# Side-chain swaps in a nanobody against a Halogranum output domain

The target is a halobacterial output domain-containing protein from Halogranum, possibly represented here by a single domain.

Target sequence: MNDEQANGRQSESLAPADRADAATATTVVLSYAPATERVATALSAESYRTYLCRTRRGPVAVGDEFEEFVSCGCGTTRDITLRVEDTVDGAVVTNETRFVFEPRDERGG

The binder is a 123-residue nanobody (VHH), numbered sequentially along its chain rather than by an antibody scheme.

Starting sequence: QVQLQESGGGLVQAGGSLRLSCAASERSSGAFTMGWFRQAPGREREFLAQISYTGRSTYYAESVKDRTTISRDNAKNTVYLEMNNLNADDTGIYFCAASPVYFGPREELVNYWGQGTQVTVSS

The predicted pose of the binder on its target:
Amino acid sequence: MNDEQANGRQSESLAPADRADAATATTVVLSYAPATERVATALSAESYRTYLCRTRRGPVAVGDEFEEFVSCGCGTTRDITLRVEDTVDGAVVTNETRFVFEPRDERGG
Amino acid sequence: QVQLQESGGGLVQAGGSLRLSCAASERSSGAFTMGWFRQAPGREREFLAQISYTGRSTYYAESVKDRTTISRDNAKNTVYLEMNNLNADDTGIYFCAASPVYFGPREELVNYWGQGTQVTVSS
Repeated sequence: MNDEQANGRQSESLAPADRADAATATTVVLSYAPATERVATALSAESYRTYLCRTRRGPVAVGDEFEEFVSCGCGTTRDITLRVEDTVDGAVVTNETRFVFEPRDERGG
Repeated sequence: QVQLQESGGGLVQAGGSLRLSCAASERSSGAFTMGWFRQAPGREREFLAQISYTGRSTYYAESVKDRTTISRDNAKNTVYLEMNNLNADDTGIYFCAASPVYFGPREELVNYWGQGTQVTVSS
């Protein structure tokens, strides 16, 4: 509804209505790099998965990549890259979407 | 809410093989990293193997990797464990496990467990 307020500006932000027609992803499978145990442990936190639902809400596609950070403790962070490997039942991230993480061992490539 | 159903347990002869199956109740339920643990009588539960949703990442406990294969069929929401050359030390309850993350031997990262299926190796 409110998505049509833009008046000939810059192109597009896409209208939210188009995305509202897409089905909710019940699960999004993400691969992560670098594939270390510290990163895996950080990604296991419920707070991190909640953070992704809030910050990455909206449509996603297989092959999309996000630059992210994880906390490594002691006030430090580690840069990581997440990549969408699959979506289940739909392609829109909502607060109900679950994230599943798998290591990307050929990260070096 | 995820339900895991193991099958394929029972009595097996020493030197033989087993093939266990674990079916997730729904497709979205089976989108996890899945794996297997076992618990012998009087021992702590031990990790055997895991496989990522895409099947691209597998990991095996060192003690069984030379005779164990984990695989999955996502069309059936099912993960399989094959183990060859069984002996009496392989007797125990085998549990299916699922998690949104790679868990390895770390049981605290497992979110869902099956009920377990008994495997008994006779000599």

The site on the target combines a helical stretch from E37 to S44 with a strand surface that includes T26, T27, V29, Y32, E85, D86, V88 and R98 through P103. All structures and binding changes described here are computed, not measured. Each mutant is built on, and compared with, the current lead, which at first is the starting design.

## 1. F32->L/V101->L

Relative to the starting design, F32->L/V101->L is predicted to disfavor complex formation. In the lead, F32 of CDR1 rests against target R98, and V101 of CDR3 against target S44. The mutant has no reliable pose, so its contacts are unknown and neither leucine can be singled out.

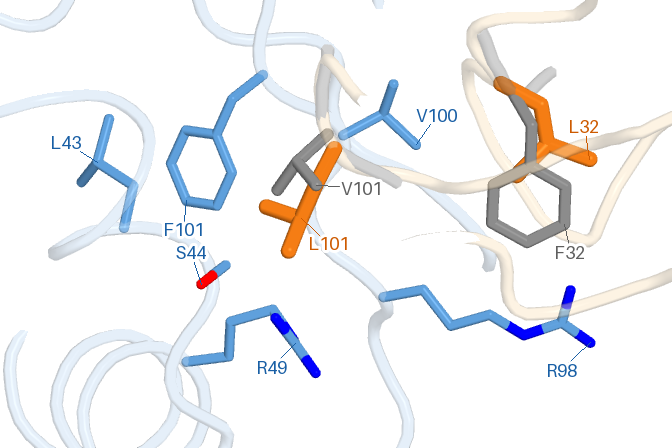
F32->L/V101->L overlaid on the earlier pose near target L43, S44, R98 and V100, with old side chains gray, new ones orange and target residues blue. Throughout, dashed lines are the polar contacts of just the one model drawn; some don't hold up in repeat predictions, and the text doesn't count them.

## 2. A31->G/V101->I

With A31->G/V101->I installed, the nanobody is expected to be an inferior binder. Glycine removes the methyl group of CDR1 that touches target T27, while isoleucine adds bulk beside target S44. Either could disturb the fit, but the binding mode is too uncertain to tell.

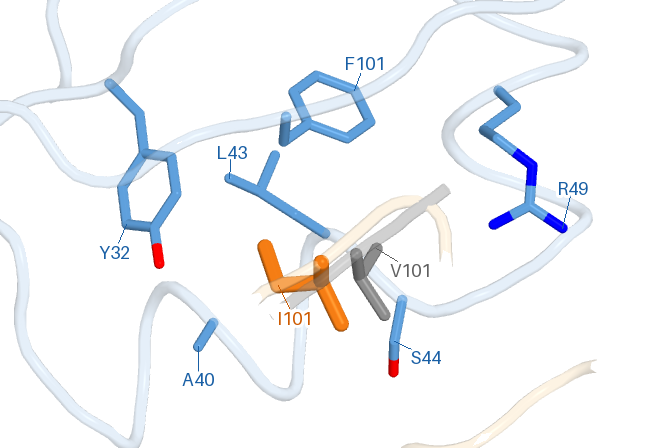
V101->I near target A40, L43, S44 and F101.

## 3. F32->N

The model suggests that F32->N leaves affinity lower than before. A small polar amide replaces the ring lying against target R98, and the mutant cannot be placed with confidence. As this swap comes alone, it hints that position 32 benefits from nonpolar surface.

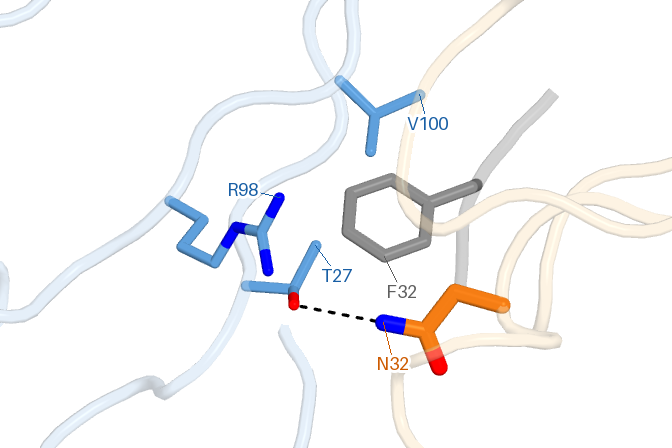
F32->N near target T27, R98 and V100.

## 4. R106->L

The swap R106->L alters CDR3, and the predicted consequence is impaired binding. The arginine hydrogen-bonds to T41 on the target helix, which a leucine side chain cannot do. Losing that bond is a plausible cause, although no dependable pose is available to confirm it.

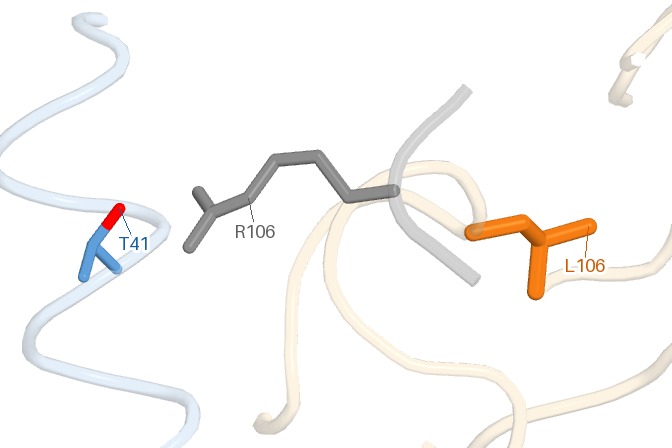
R106->L overlaid on the earlier pose beside target T41.

## 5. Y53->F/V101->L

Compared with the lead, Y53->F/V101->L seems in the model to disfavor the complex. Y53 of CDR2 lies against target V29 and D86 and hydrogen-bonds to the latter. Phenylalanine keeps the ring but lacks the hydroxyl. With an unresolved pose and a simultaneous enlargement at position 101, the hydroxyl's own value remains open.

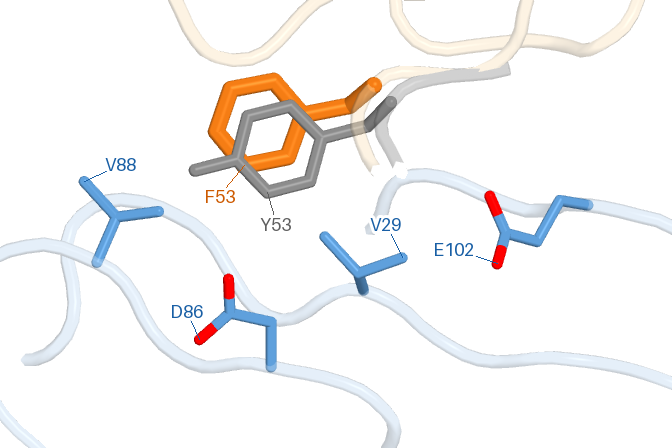
Y53->F near target V29, D86, V88 and E102.

## 6. S52->I/V101->T

Carrying S52->I/V101->T, the nanobody is predicted to be a roughly equivalent binder. In CDR2, isoleucine retains the packing of S52 against target E102 but gives up its hydrogen bond. T101 touches target F101 as well as S44.

Elsewhere, binder R56 gains a salt bridge to target E102 and binder R106 reaches target E37, while binder Y53 stops packing against target D86. These gains and losses may cancel, and the starting design remains the lead.

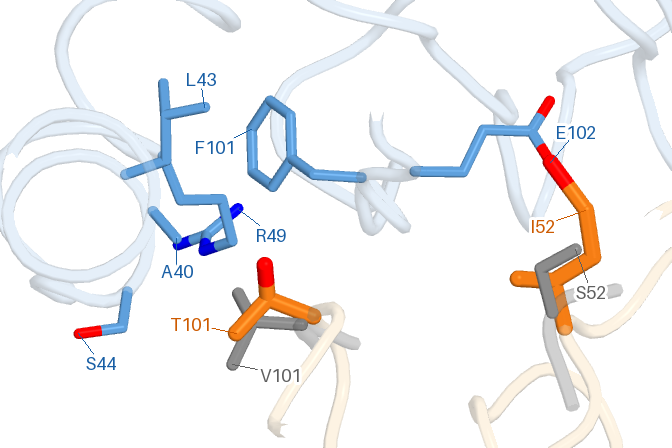
S52->I/V101->T near target L43, S44, F101 and E102.

## 7. S28->G/F32->R

Computed affinity falls with S28->G/F32->R. In the lead, S28 of CDR1 only grazes target T26, V88 and D89, whereas F32 packs against target R98. An arginine there could be repelled by the like charge, and glycine could loosen the loop. Both ideas are tentative because the model finds no convincing placement.

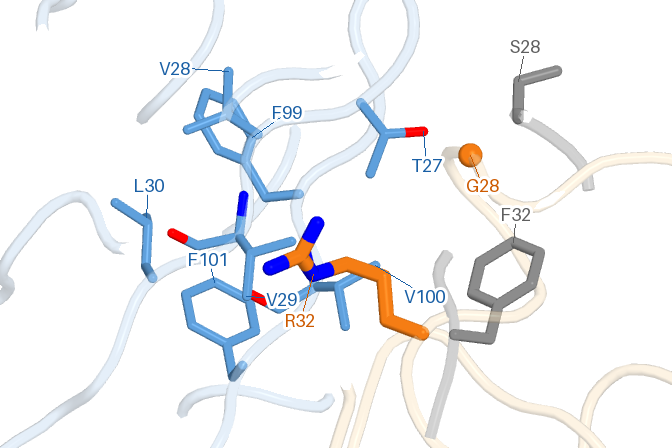
S28->G/F32->R overlaid on the earlier pose near target T27, V29, F99 and V100.

## 8. F32->R/V101->R

The binder receives F32->R/V101->R, and weaker binding is predicted to follow. Long cationic side chains replace the nonpolar ones facing target R98 and S44. Although the target is acidic overall, these particular spots may be poor places for positive charge. The pose is again uncertain, and the two effects cannot be separated.

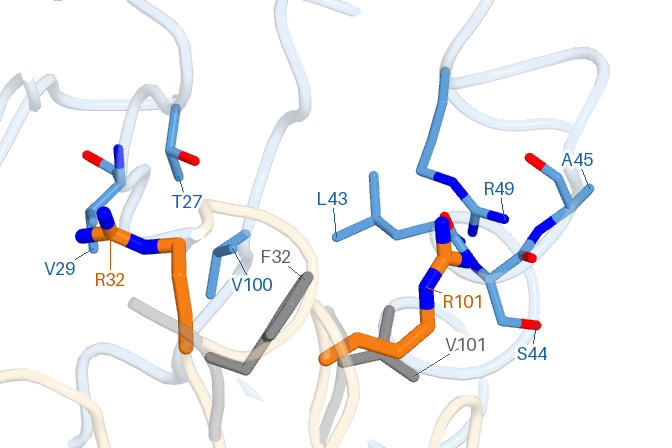
F32->R/V101->R overlaid on the earlier pose near target T27, L43, S44, R49 and V100.

## 9. F32->M/S52->T

Relative to the lead, F32->M/S52->T is predicted to favor complex formation strongly. M32 merely brushes target V100, where phenylalanine packed against target R98. T52 still lies against target E102, without the hydrogen bond that serine made.

These contacts do not explain so large a gain. A flexible methionine or a β-branched threonine may help the loops settle, but neither is tested alone. Both swaps are carried forward in the new lead.

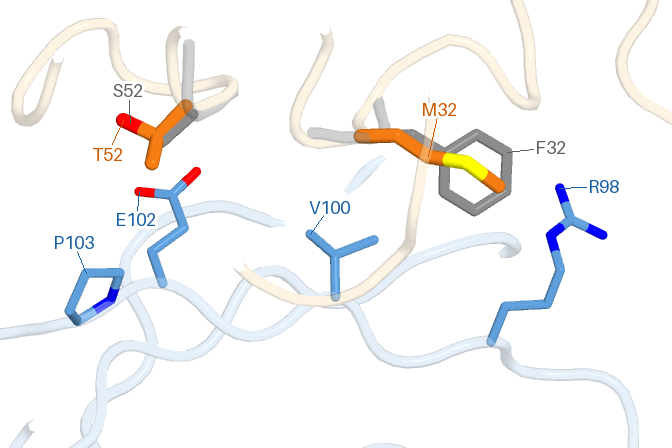
F32->M/S52->T near target R98, V100, E102 and P103.

## 10. Y102->F

With Y102->F in CDR3, the nanobody should be an equivalent binder, according to the model. Either ring packs against target P103, so the tyrosine hydroxyl appears to contribute little. The lead keeps its tyrosine.

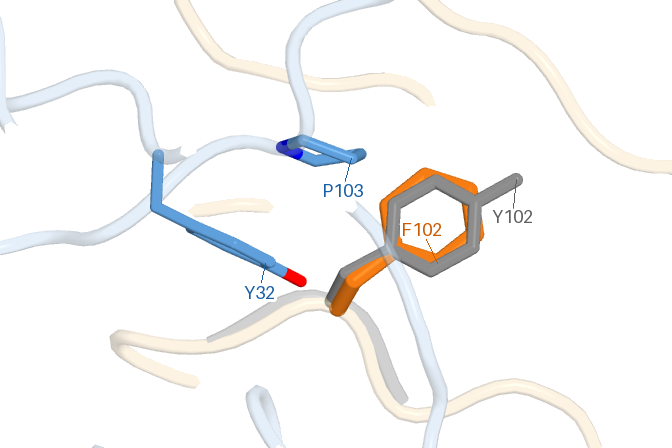
Y102->F near target Y32 and P103.

## 11. T54->K

The model suggests that T54->K leaves affinity far lower than before. T54 of CDR2 packs against target E102 and hydrogen-bonds to it, both through the backbone and through the side chain. Lysine abandons these contacts and lies against target D86, forming a salt bridge. A flexible ion pair is apparently a poor substitute for threonine's short-range hold on E102.

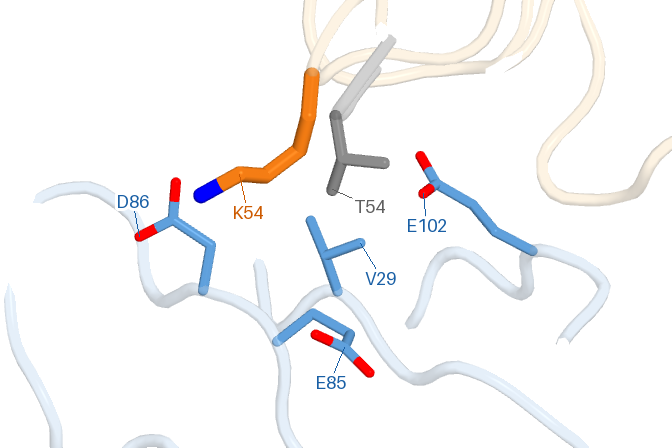
T54->K near target V29, E85, D86 and E102.

## 12. Y102->P

The swap Y102->P is predicted to enhance binding. Proline preserves the contact with target P103 and adds one with target Y32. Its compact ring is well suited to lying against an aromatic side chain, and its restricted backbone may steady CDR3. This mutant becomes the current lead.

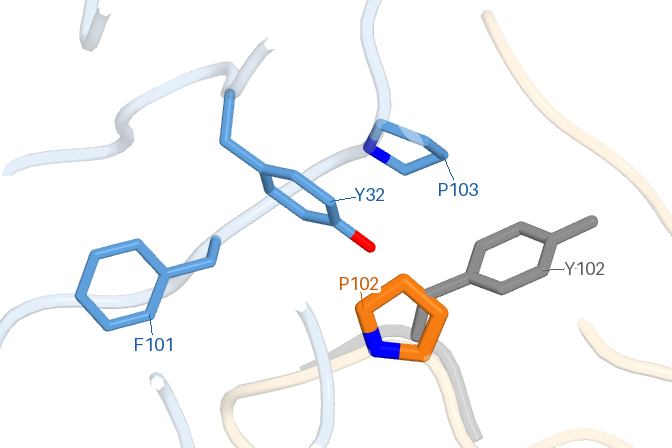
Y102->P near target Y32, F101 and P103.

## 13. S29->P/T52->G

Against the current lead, S29->P/T52->G appears in the model to disfavor association. The faint contact of S29 in CDR1 with target R98 disappears, and G52 hardly reaches target E102, against which threonine packed. The missing side chain at 52 is a reasonable suspect, though proline could also distort CDR1.

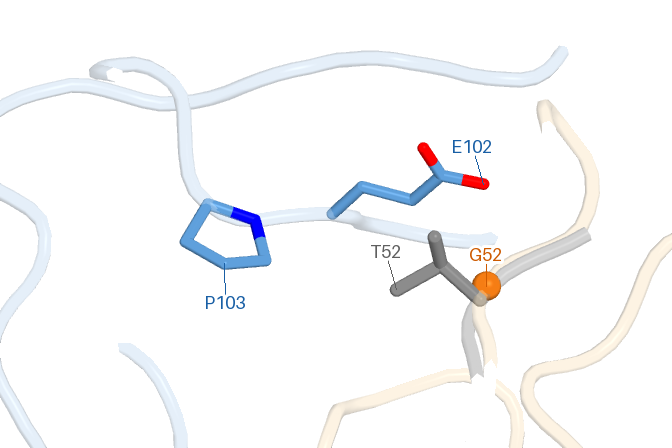
T52->G near target E102 and P103.

## 14. P100->G/V110->I

With P100->G/V110->I in CDR3, the nanobody is expected to bind about as well as the lead. Glycine loses proline's packing against target V100 but retains the backbone-to-backbone hydrogen bond with target F101. Position 110 makes no lasting target contact with either side chain. The backbone bond may therefore matter more than the proline ring. Neither swap is kept.

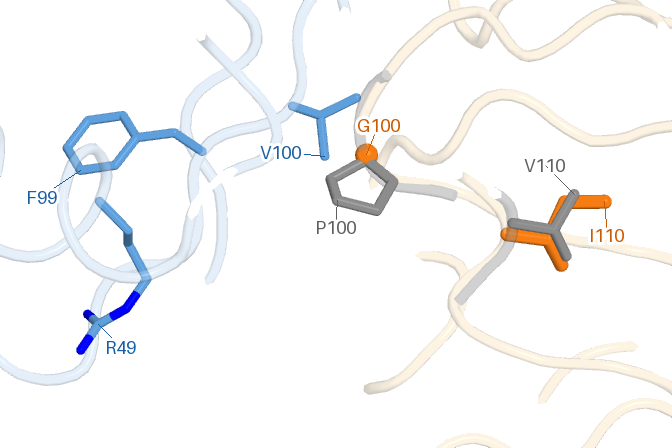
P100->G/V110->I with target R49, F99 and V100.

## 15. V101->L/L109->S

Modelled affinity is lower after V101->L/L109->S. In the current lead, V101 sits against target L43, S44 and F101, and leucine extends this patch to target A40. However, serine forfeits the packing of L109, also in CDR3, against target T41.

Binder P102 also loses target Y32, and binder R106 loses its hydrogen bond to target T41, although binder Y53 gains one to target D86. The losses along CDR3 seem to dominate, and either swap could be responsible.

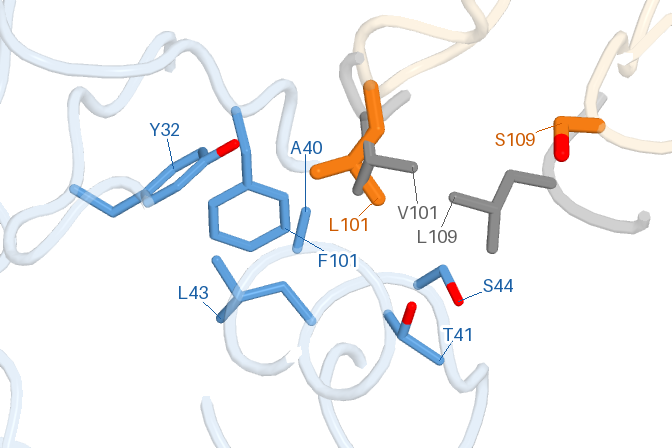
V101->L/L109->S near target Y32, A40, T41, L43, S44 and F101.

## 16. P102->K

The binder is changed by P102->K, and severe impairment is predicted. Lysine still touches target P103 but loses target Y32, and a new salt bridge between binder R106 and target E37 does not compensate. Tyrosine and phenylalanine, like proline, provide a ring at this position, so a flexible, charged chain probably suits the surface poorly.

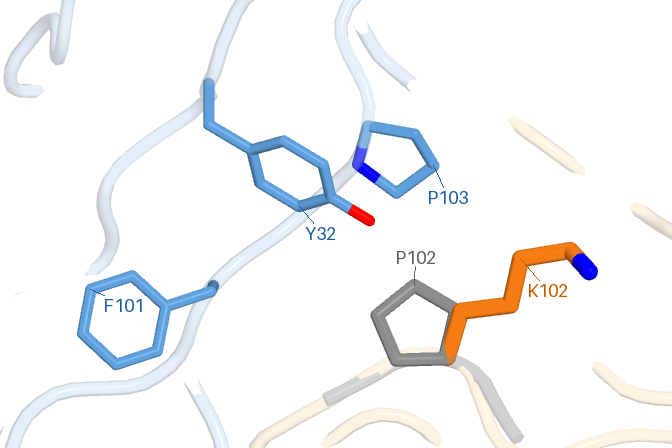
P102->K near target Y32, F101 and P103.

## 17. V101->T

Relative to the lead, V101->T is computed to disfavor the complex strongly. Threonine has nearly the shape of valine and touches the same target residues, L43, S44 and F101. The likely cost is chemical, since a hydroxyl replaces a methyl beside nonpolar side chains. The same swap was tolerated alongside S52->I in mutant 6, so its penalty may depend on the background or may have been masked there.

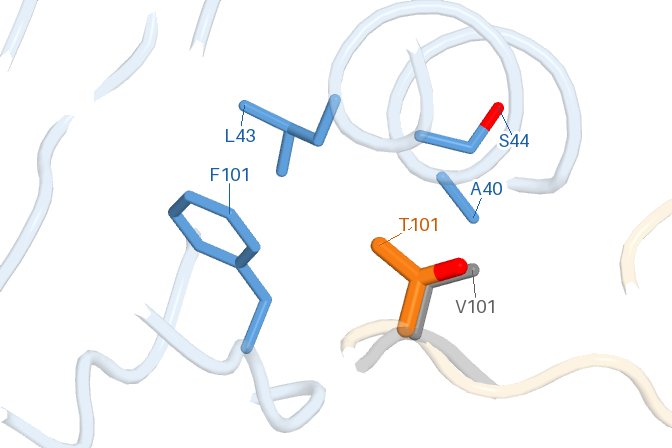
V101->T near target A40, L43, S44 and F101.

## 18. R56->G/P100->V

With R56->G/P100->V installed, the nanobody is predicted to be a superior binder. Glycine gives up the salt bridge from R56 of CDR2 to target E85. Valine keeps both the packing against target V100 and the backbone bond to target F101, and additionally reaches target R98.

Binder M32 now packs against target R98 too, binder Y53 hydrogen-bonds to target D86, and binder T54 shifts its packing from target E102 to E85. Valine's preference for an extended backbone may suit pairing with the target strand, while glycine may let CDR2 reseat. The credit cannot be divided, and both swaps enter the new lead.

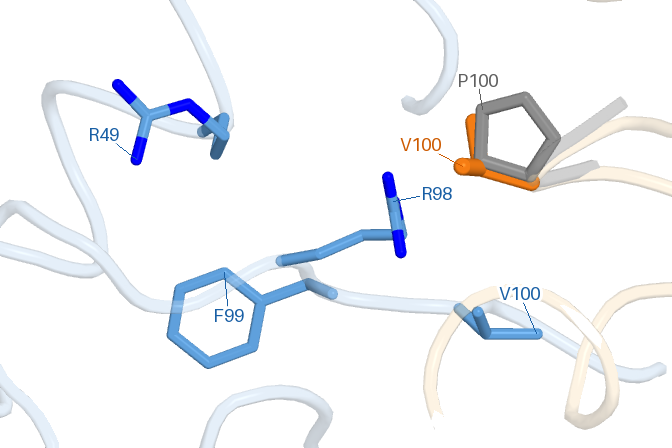
P100->V near target R49, R98, F99 and V100.

## 19. M32->F/V100->D

The model suggests that M32->F/V100->D reduces affinity. The restored phenylalanine contacts target V100 as well as R98. Aspartate forms a salt bridge with target R49 and keeps its packing on target V100 and its backbone bond to target F101, but it loses target R98. Binder V101 also loses contact with target A40.

Placing a carboxylate against a nonpolar side chain may cost more than the ion pair returns, though the phenylalanine could contribute as well. The lead is unchanged.

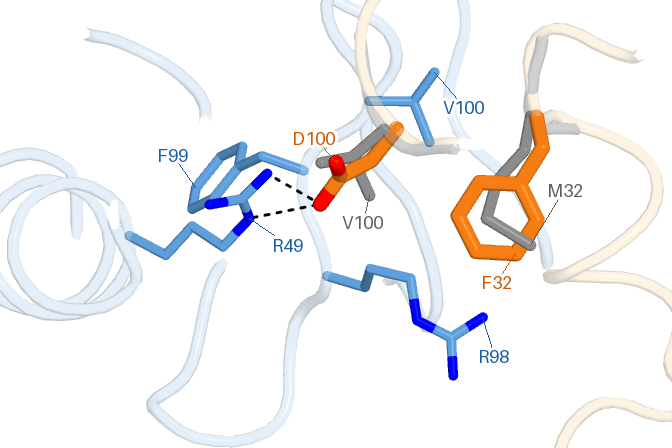
M32->F/V100->D near target R49, R98, F99 and V100.

## The final design and what the target favors

The best design is mutant 18, which carries F32->M/S52->T/R56->G/P100->V/Y102->P. It is predicted to bind far better than the starting nanobody, and its interface is modelled with confidence.

Final sequence: QVQLQESGGGLVQAGGSLRLSCAASERSSGAMTMGWFRQAPGREREFLAQITYTGGSTYYAESVKDRTTISRDNAKNTVYLEMNNLNADDTGIYFCAASVVPFGPREELVNYWGQGTQVTVSS

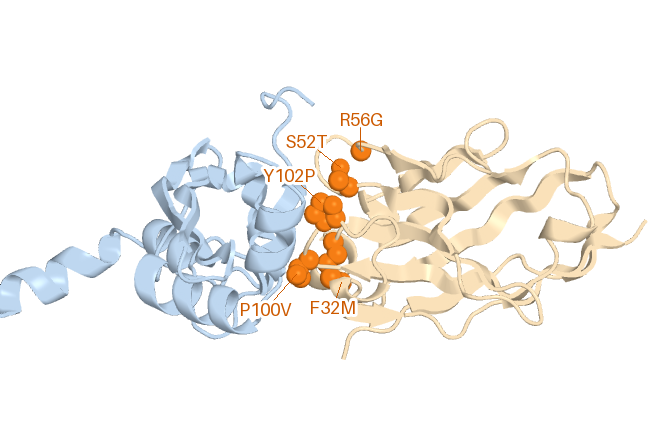
The whole final complex, with the target pale blue, the binder pale orange and side chains that differ from the start shown as orange spheres.

In CDR3, the predictions favor a run of compact, nonpolar residues. Binder V100 lies against target R98 and V100, with its backbone bonded to target F101. Binder V101 fits among target A40, L43, S44 and F101, and no larger or more polar replacement has improved a mutant. Position 102 does best as proline against target Y32 and P103, with aromatic rings a lesser option. Binder R106 is worth retaining for its hydrogen bond to target T41.

In CDR2, the predictions favor neutral hydroxyl-bearing residues facing the acidic patch. Binder T52 packs against target E102 and binder T54 hydrogen-bonds to it, while binder Y53 covers target V29 and bonds to target D86 and E102. In CDR1, the favored design places methionine at 32 against target R98, though its benefit is seen only together with T52. Binder R27 and S28 complete the edge at target V88, T26 and T27.

The clearest predicted liabilities are lysine at 54 or 102, threonine at 101 in the improved background, asparagine at 32 and leucine at 106. Added salt bridges are no dependable route to higher predicted affinity here, and the best design dispenses with the one it started with. The model favors close nonpolar packing and well-placed hydrogen bonds.